Binder substitutions at the edge of a zeta toxin sheet

The target was a zeta toxin family protein from Bacillus atrophaeus: MPKYYTGFKIKSKGYFVTLIIVDVPIEIAKERNKVRYMKTGRMVPESILMKTHQAIPSSYLALKDYVDEYYLYDTRNGKPVLIAEKNQENGEIIHESELLEEFLKKMN

The starting design was a 65-residue minibinder: MSFYLDPELLEFIYRINEDGKVILIFIAKKPLTKEQLERIIEEYREESGLDDAKPIIIIFRKKEQ

Predicted starting complex, target first:
């Protein structure tokens, strides 16, 4: 994963770093994009939306071991569902292994 | 763009755009609870495209408390 990581220096001395990633299935993202367009006149081109969703699992994998905490959420039903986390007290916990597998498969 | 929930908790710093990905960067003044994080996600999601176009947030907090 590229370049904003090279200038970013995860685990900077003096700072505690929390990563948050939010995901939905691509078909839900497409539908939400259409709804937003109908409400506001704004839309993300579908090719960009698909590229973003394909790239995010790489960002998760590249960053998760370098941050102090992370939280990966699924919002397909609106309310956030915690897929996986890392926190100082308990380390890395996978709460929803099937959702995590769905998320990671987007890379391929 | 301003992602703004509570000025006593979070200060927006800047946004990074690269390869079509948006990363929002904040400084937190104190530790955030899971409830506060989930509220941020719920409130921001529909208005901002957080869950379709801007899925990455990084929060820094100074360790010297």
């Amino acid at each position: 994963m590229p370049k904003y990581y090279t200038g970013f220096k995860i685990k900077s001395k003096g700072y505690f770093v929390t990563l948050i990633i939010v995901d939905v299935p691509i078909e839900i993202a497409k539908e939400r994009n259409k709804v937003r367009y109908m409400k506001t006149g704004r839309m993300v081109p579908e090719s960009i939306l698909m590229k973003t969703h394909q790239a995010i699992p790489s960002s998760y994998l590249a960053l998760k071991d370098y941050v102090d905490e992370y939280y990966l959420y699924d919002t397909r039903n609106g309310k956030p569902v915690l897929i996986a986390e890392k926190n100082q007290e308990n380390g890395e916990i996978i709460h929803e292994s099937e959702l995590l597998e769905e998320f990671l498969k987007k890379m391929n | 763009m301003s992602f703004y929930l509570d000025p006593e908790l979070l200060e927006f710093i800047y946004r990074i755009n690269e390869d079509g990905k948006v990363i929002l960067i904040f400084i937190a003044k104190k530790p955030l609870t899971k409830e506060q994080l989930e509220r941020i996600i719920e409130e921001y999601r529909e208005e901002s495209g957080l869950d379709d176009a801007k899925p990455i947030i990084i929060i820094f907090r100074k360790k010297e408390q």

The site centred on a target strand running from Y15 to D23, which paired with the binder's third strand. The binder's helix covered target I20, V22, Y71, Y73 and P80, the following loop faced target R32 and R36, and its second strand lay near target Y4 and I56. All structures and binding effects here were computed, and experiments might show something different.

Round 1 changed I to F at position 41, which was predicted to be tolerated. From the binder's helix, the ring still reached target V22, Y73 and P80 but lost I20, while binder E42 came off target P80. The extra bulk offered no apparent advantage, and the starting design remained the parent sequence.

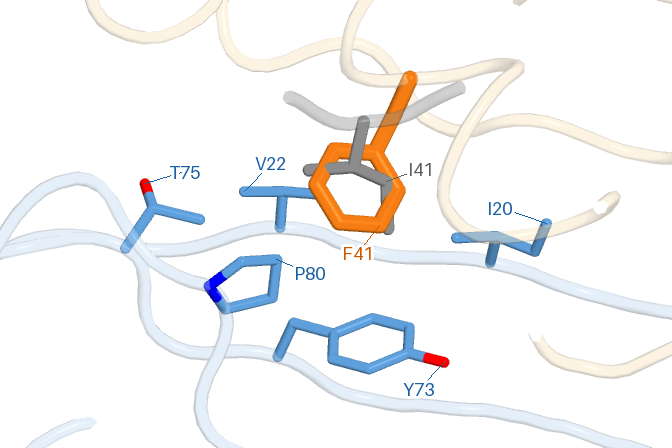
I to F at position 41 near target I20, V22, Y73 and P80, with the old side chain gray, the new orange and target residues blue. Only one of the repeated predictions is pictured each time, with dashes for its possible hydrogen bonds; the text follows the consensus of the predictions, so the two can differ.

Round 2 combined K to L at position 34 with P to I at position 55, and ranked level with the parent sequence. On the helix, L34 stayed against target Y71 but gave up the salt bridge to E85. In the third strand, I55 gained packing and a backbone hydrogen bond with target V22. Gain and loss may have cancelled, and neither substitution was kept.

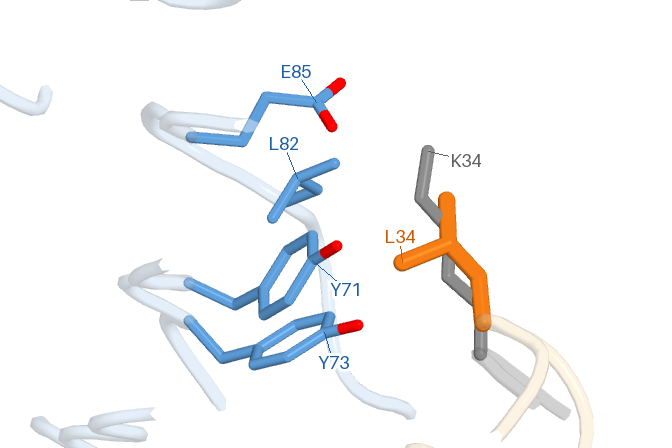
K to L at position 34, beside target Y71, L82 and E85.

In round 3, I to E at position 58 and F to N at position 60 had a negative predicted effect and were dropped. Both third-strand positions lost target F8, with E58 lying against target G7 and V17, and N60 against target I10 and Y15. Polar groups probably suited this largely hydrophobic patch poorly, though neither substitution was tested alone.

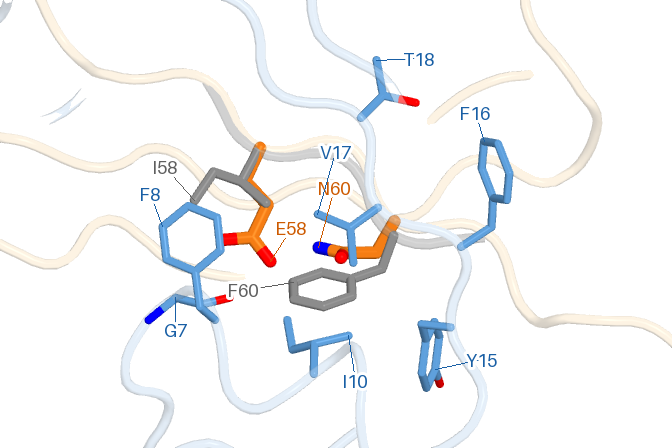
I to E at position 58 and F to N at position 60, with target F8, Y15 and V17.

Round 4 introduced K to I at position 21 and R to Q at position 45, a pair predicted to stabilize the complex. In the second strand, I21 kept target I56 but lost Y4, and neighbouring binder G20 lost its hydrogen bond to target T52. On the helix, Q45 removed a positive charge near target R32 and hydrogen-bonded to target T75. Less repulsion, the new bond or a more hydrophobic residue 21 could each have contributed. Both substitutions entered the parent sequence.

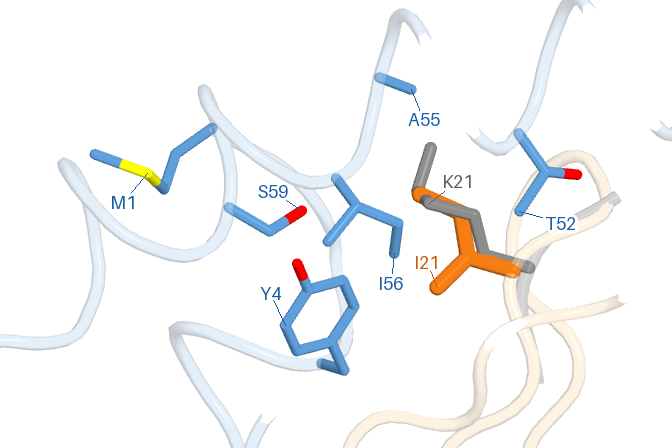
K to I at position 21, near target Y4, T52 and I56.

In round 5, D to N at position 52 was predicted to be neutral and was not retained. In this parent sequence the loop aspartate only grazed target R36, so there was probably little to lose. The asparagine settled against target N33, R36 and V44 without evident benefit.

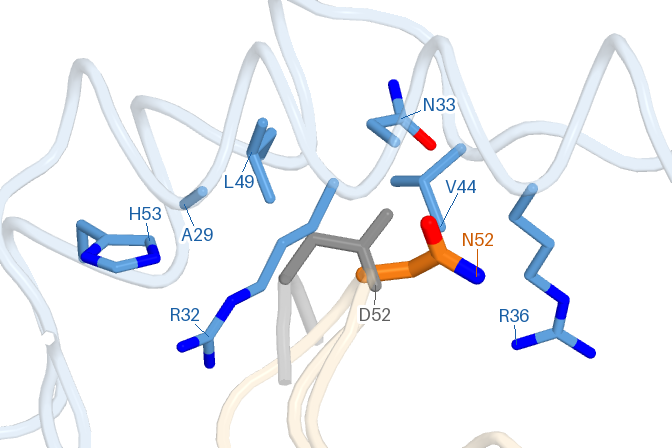
D to N at position 52, with target N33, R36 and V44.

Round 6 paired E to L at position 42 with A to I at position 53, and the ranking hardly moved. Helix residue L42 rested on target P80 as the glutamate had. In the loop, I53 reached target V44, whereas alanine had only brushed L49 and T52. The added contact did not translate into a predicted gain, and the parent sequence stood.

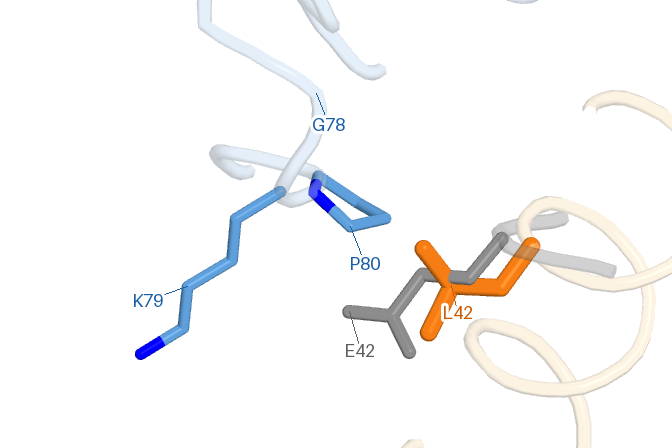
E to L at position 42, beside target G78, K79 and P80.

Round 7 made P to I at position 55 alone, and it was predicted to be advantageous. Proline had only skimmed target I20 and V22, while isoleucine packed against V22 and formed a backbone hydrogen bond with it. Proline lacks an amide hydrogen, so replacing it plausibly extended the strand pairing. Binder D19 also gained target I48, and binder D51 a backbone hydrogen bond to target R32. The substitution was carried forward. In round 2, the accompanying substitution or the different parent sequence may have masked its benefit.

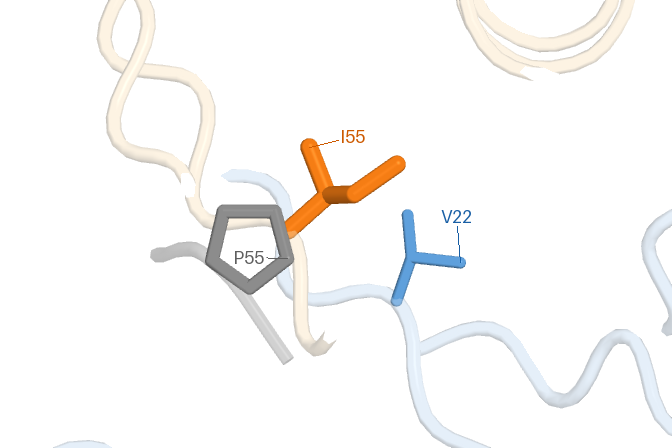
P to I at position 55, next to target V22.

In round 8, Q to A at position 45 with I to F at position 59 was predicted to be severely damaging and was discarded. A45 lost the hydrogen bond to target T75. In the third strand, F59 lost the backbone bond to target T18 and lay among target F8, S12, Y15 and V17. The binder shifted, with its residues 54 and 56 now pairing with target V22 and I20. That suggested a slipped strand register, although the two substitutions were not separated.

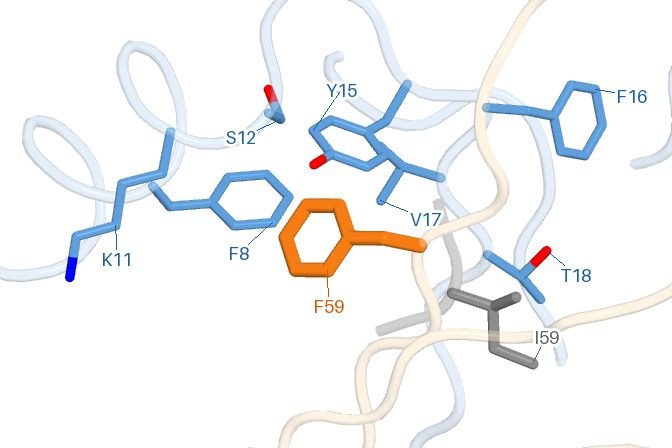
I to F at position 59, among target F8, S12, Y15, V17 and T18.

Round 9 changed D to L at position 51, which was predicted to be tolerated but was not adopted. The loop leucine still leaned on target R32, without the backbone hydrogen bond. That bond apparently mattered little here, or the leucine's packing made up for it.

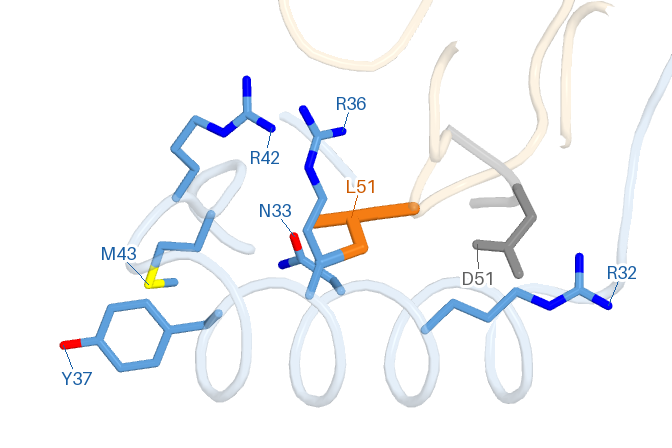
D to L at position 51 near target R32, N33 and R36, with the old binder superposed on the new pose.

With L to Q at position 50 and K to E at position 54, round 10 ranked higher and supplied the new parent sequence. Loop residue 50 stayed at the fringe of target R36. In the third strand, K54 had formed a salt bridge with target D23 while sitting near the like charge of target K106. E54 reversed that arrangement, kept the hydrogen bond to the target V24 backbone and added one to target H53. Binder D51 also gained a salt bridge to target R32. This richer polar network may explain the gain, though a contribution from Q50 could not be excluded.

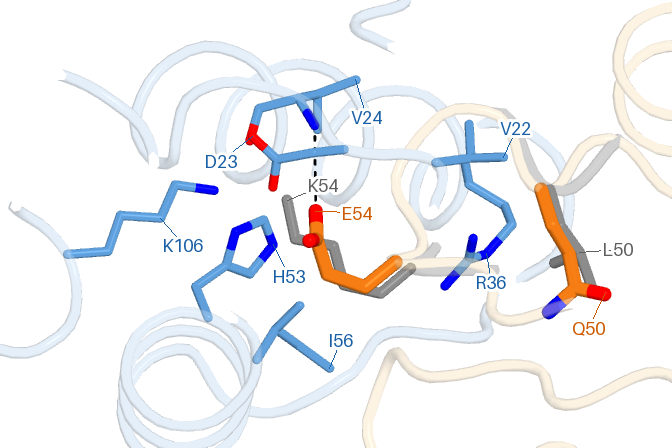
L to Q at position 50 and K to E at position 54, with target D23, R36, H53 and K106.

Round 11 repeated D to N at position 52, and the predicted effect was negative. By now the aspartate lay against target R32 and N33 and formed a salt bridge with R36, whereas asparagine kept only the R32 contact. The charge seemed to have acquired a role it lacked in round 5, and D52 stayed.

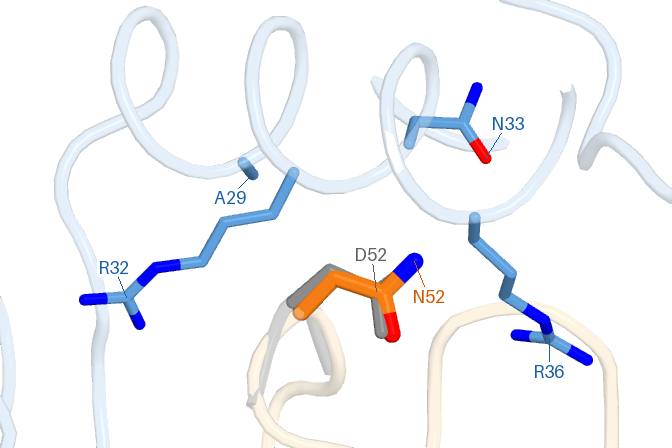
D to N at position 52, facing target R32, N33 and R36.

Round 12 combined D to N at position 19 with D to N at position 52, and was predicted to destabilize the complex. Loop residue N19 touched target I48 and T52 but lost the backbone hydrogen bond to T52. N52 made only glancing contact with target R32 and R36, and binder D51 let go of R32 entirely. Loosening of the acidic loop was a likely contributor, and neither substitution was kept.

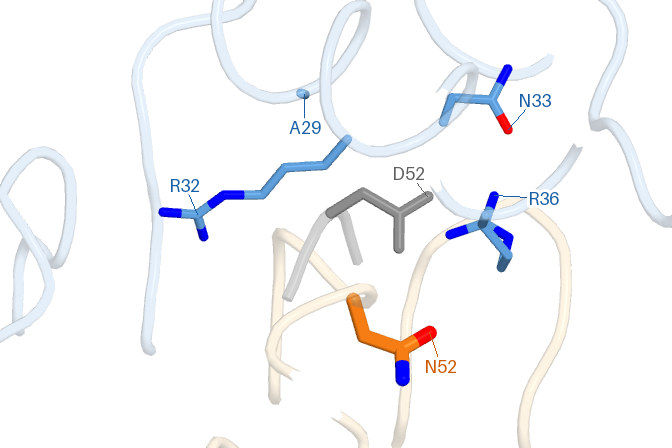
D to N at position 52, near target A29, R32 and R36.

In round 13, L to F at position 37 with D to N at position 52 ranked lower and was set aside. On the helix, F37 added target T18 to its contacts with I20 and Y71, while binder I59 lost target I20. N52 held target R36 by a hydrogen bond in place of the salt bridge, and binder E54 lost its bond to target V24. Since N52 alone had ranked lower in this parent sequence, the ring's own effect remained uncertain.

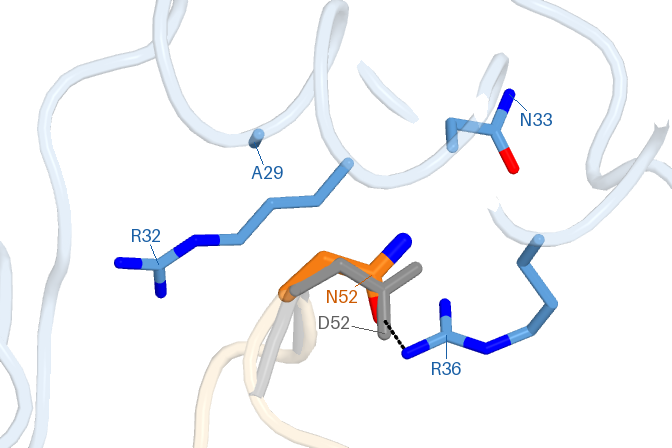
D to N at position 52, alongside target R32, N33 and R36.

Round 14 changed I to T at position 23, which was predicted to be damaging. The second-strand isoleucine had rested on target Y4, but the smaller, more polar threonine found no lasting partner. Binder D19 also lost its hydrogen bond to target T52. Contacts gained elsewhere, including binder F60 with target F8, apparently did not compensate, and I23 was retained.

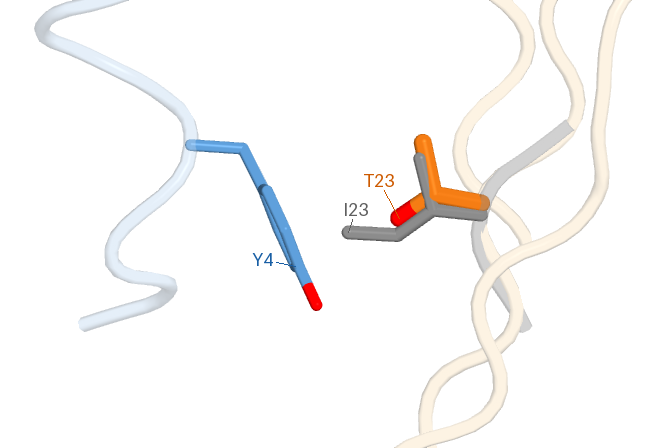
I to T at position 23, beside target Y4.

Round 15 brought I to L at position 59 and R to P at position 61, with a strongly negative predicted effect. These third-strand positions lost their backbone bonds to target T18 and F16, and the binder moved, leaving L59 on target Y15 and V17 and P61 on target Y15. Proline cannot donate a backbone hydrogen bond, which made it a plausible cause. However, both rounds that replaced I59 shifted the pose, so the leucine may also have mattered. The pair was rejected.

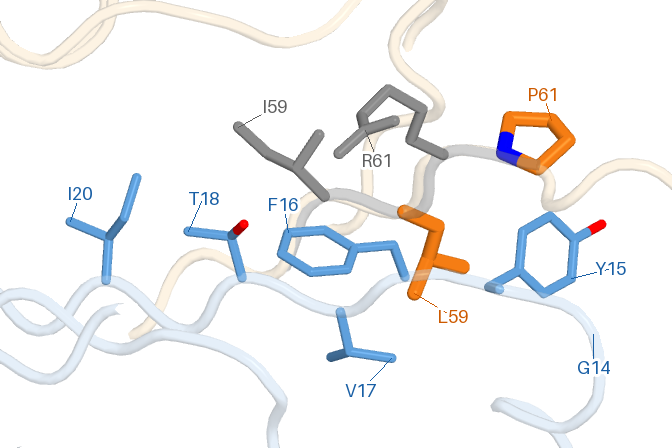
I to L at position 59 and R to P at position 61, along target Y15, F16, V17 and T18.

In round 16, D to A at position 51 with K to R at position 62 ranked lower and was not kept. A51 preserved the backbone hydrogen bond to target R32 but lost the packing and salt bridge, and binder E54 lost its bond to target V24. Third-strand R62 lay on target Y15 as lysine had. The contacts pointed toward position 51, whose salt bridge had not yet formed when leucine was tolerated there, but the substitutions were not isolated.

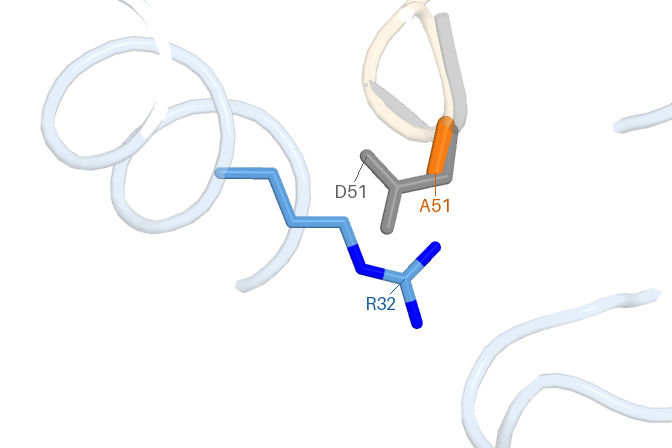
D to A at position 51, next to target R32.

The best design came from round 10 and carried I21, Q45, Q50, E54 and I55. It ranked far higher than the start, and its interface was predicted with confidence.

Its sequence was: MSFYLDPELLEFIYRINEDGIVILIFIAKKPLTKEQLERIIEEYQEESGQDDAEIIIIIFRKKEQ

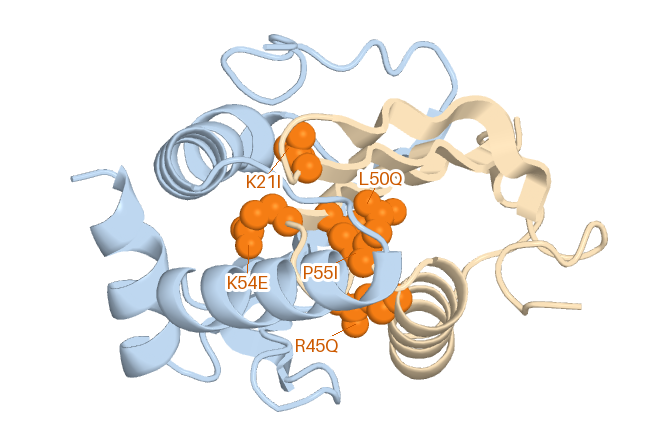
The whole final complex, with the target pale blue, the binder pale orange and side chains that differ from the start as orange spheres.

Above all, the predictions favored an unbroken pairing strand, with binder positions 55, 57, 59, 61 and 63 bonded through the backbone to target V22, I20, T18, F16 and G14. Isoleucine suited positions 55 and 59. Around that strand they favored hydrophobic side chains: binder 58 and 60 against target F8, Y15 and V17, binder 21 and 23 near target Y4, and binder 37 and 41 over target Y71 and Y73, where a larger ring brought no evident gain.

At the polar end of the site, the predictions favored acidic residues at binder 51, 52 and 54, facing target R32, R36 and K106, and possibly a neutral polar residue at 45. The changes to avoid were proline in the pairing strand, polar groups on the hydrophobic patches, and removal of a loop charge once it had formed a salt bridge.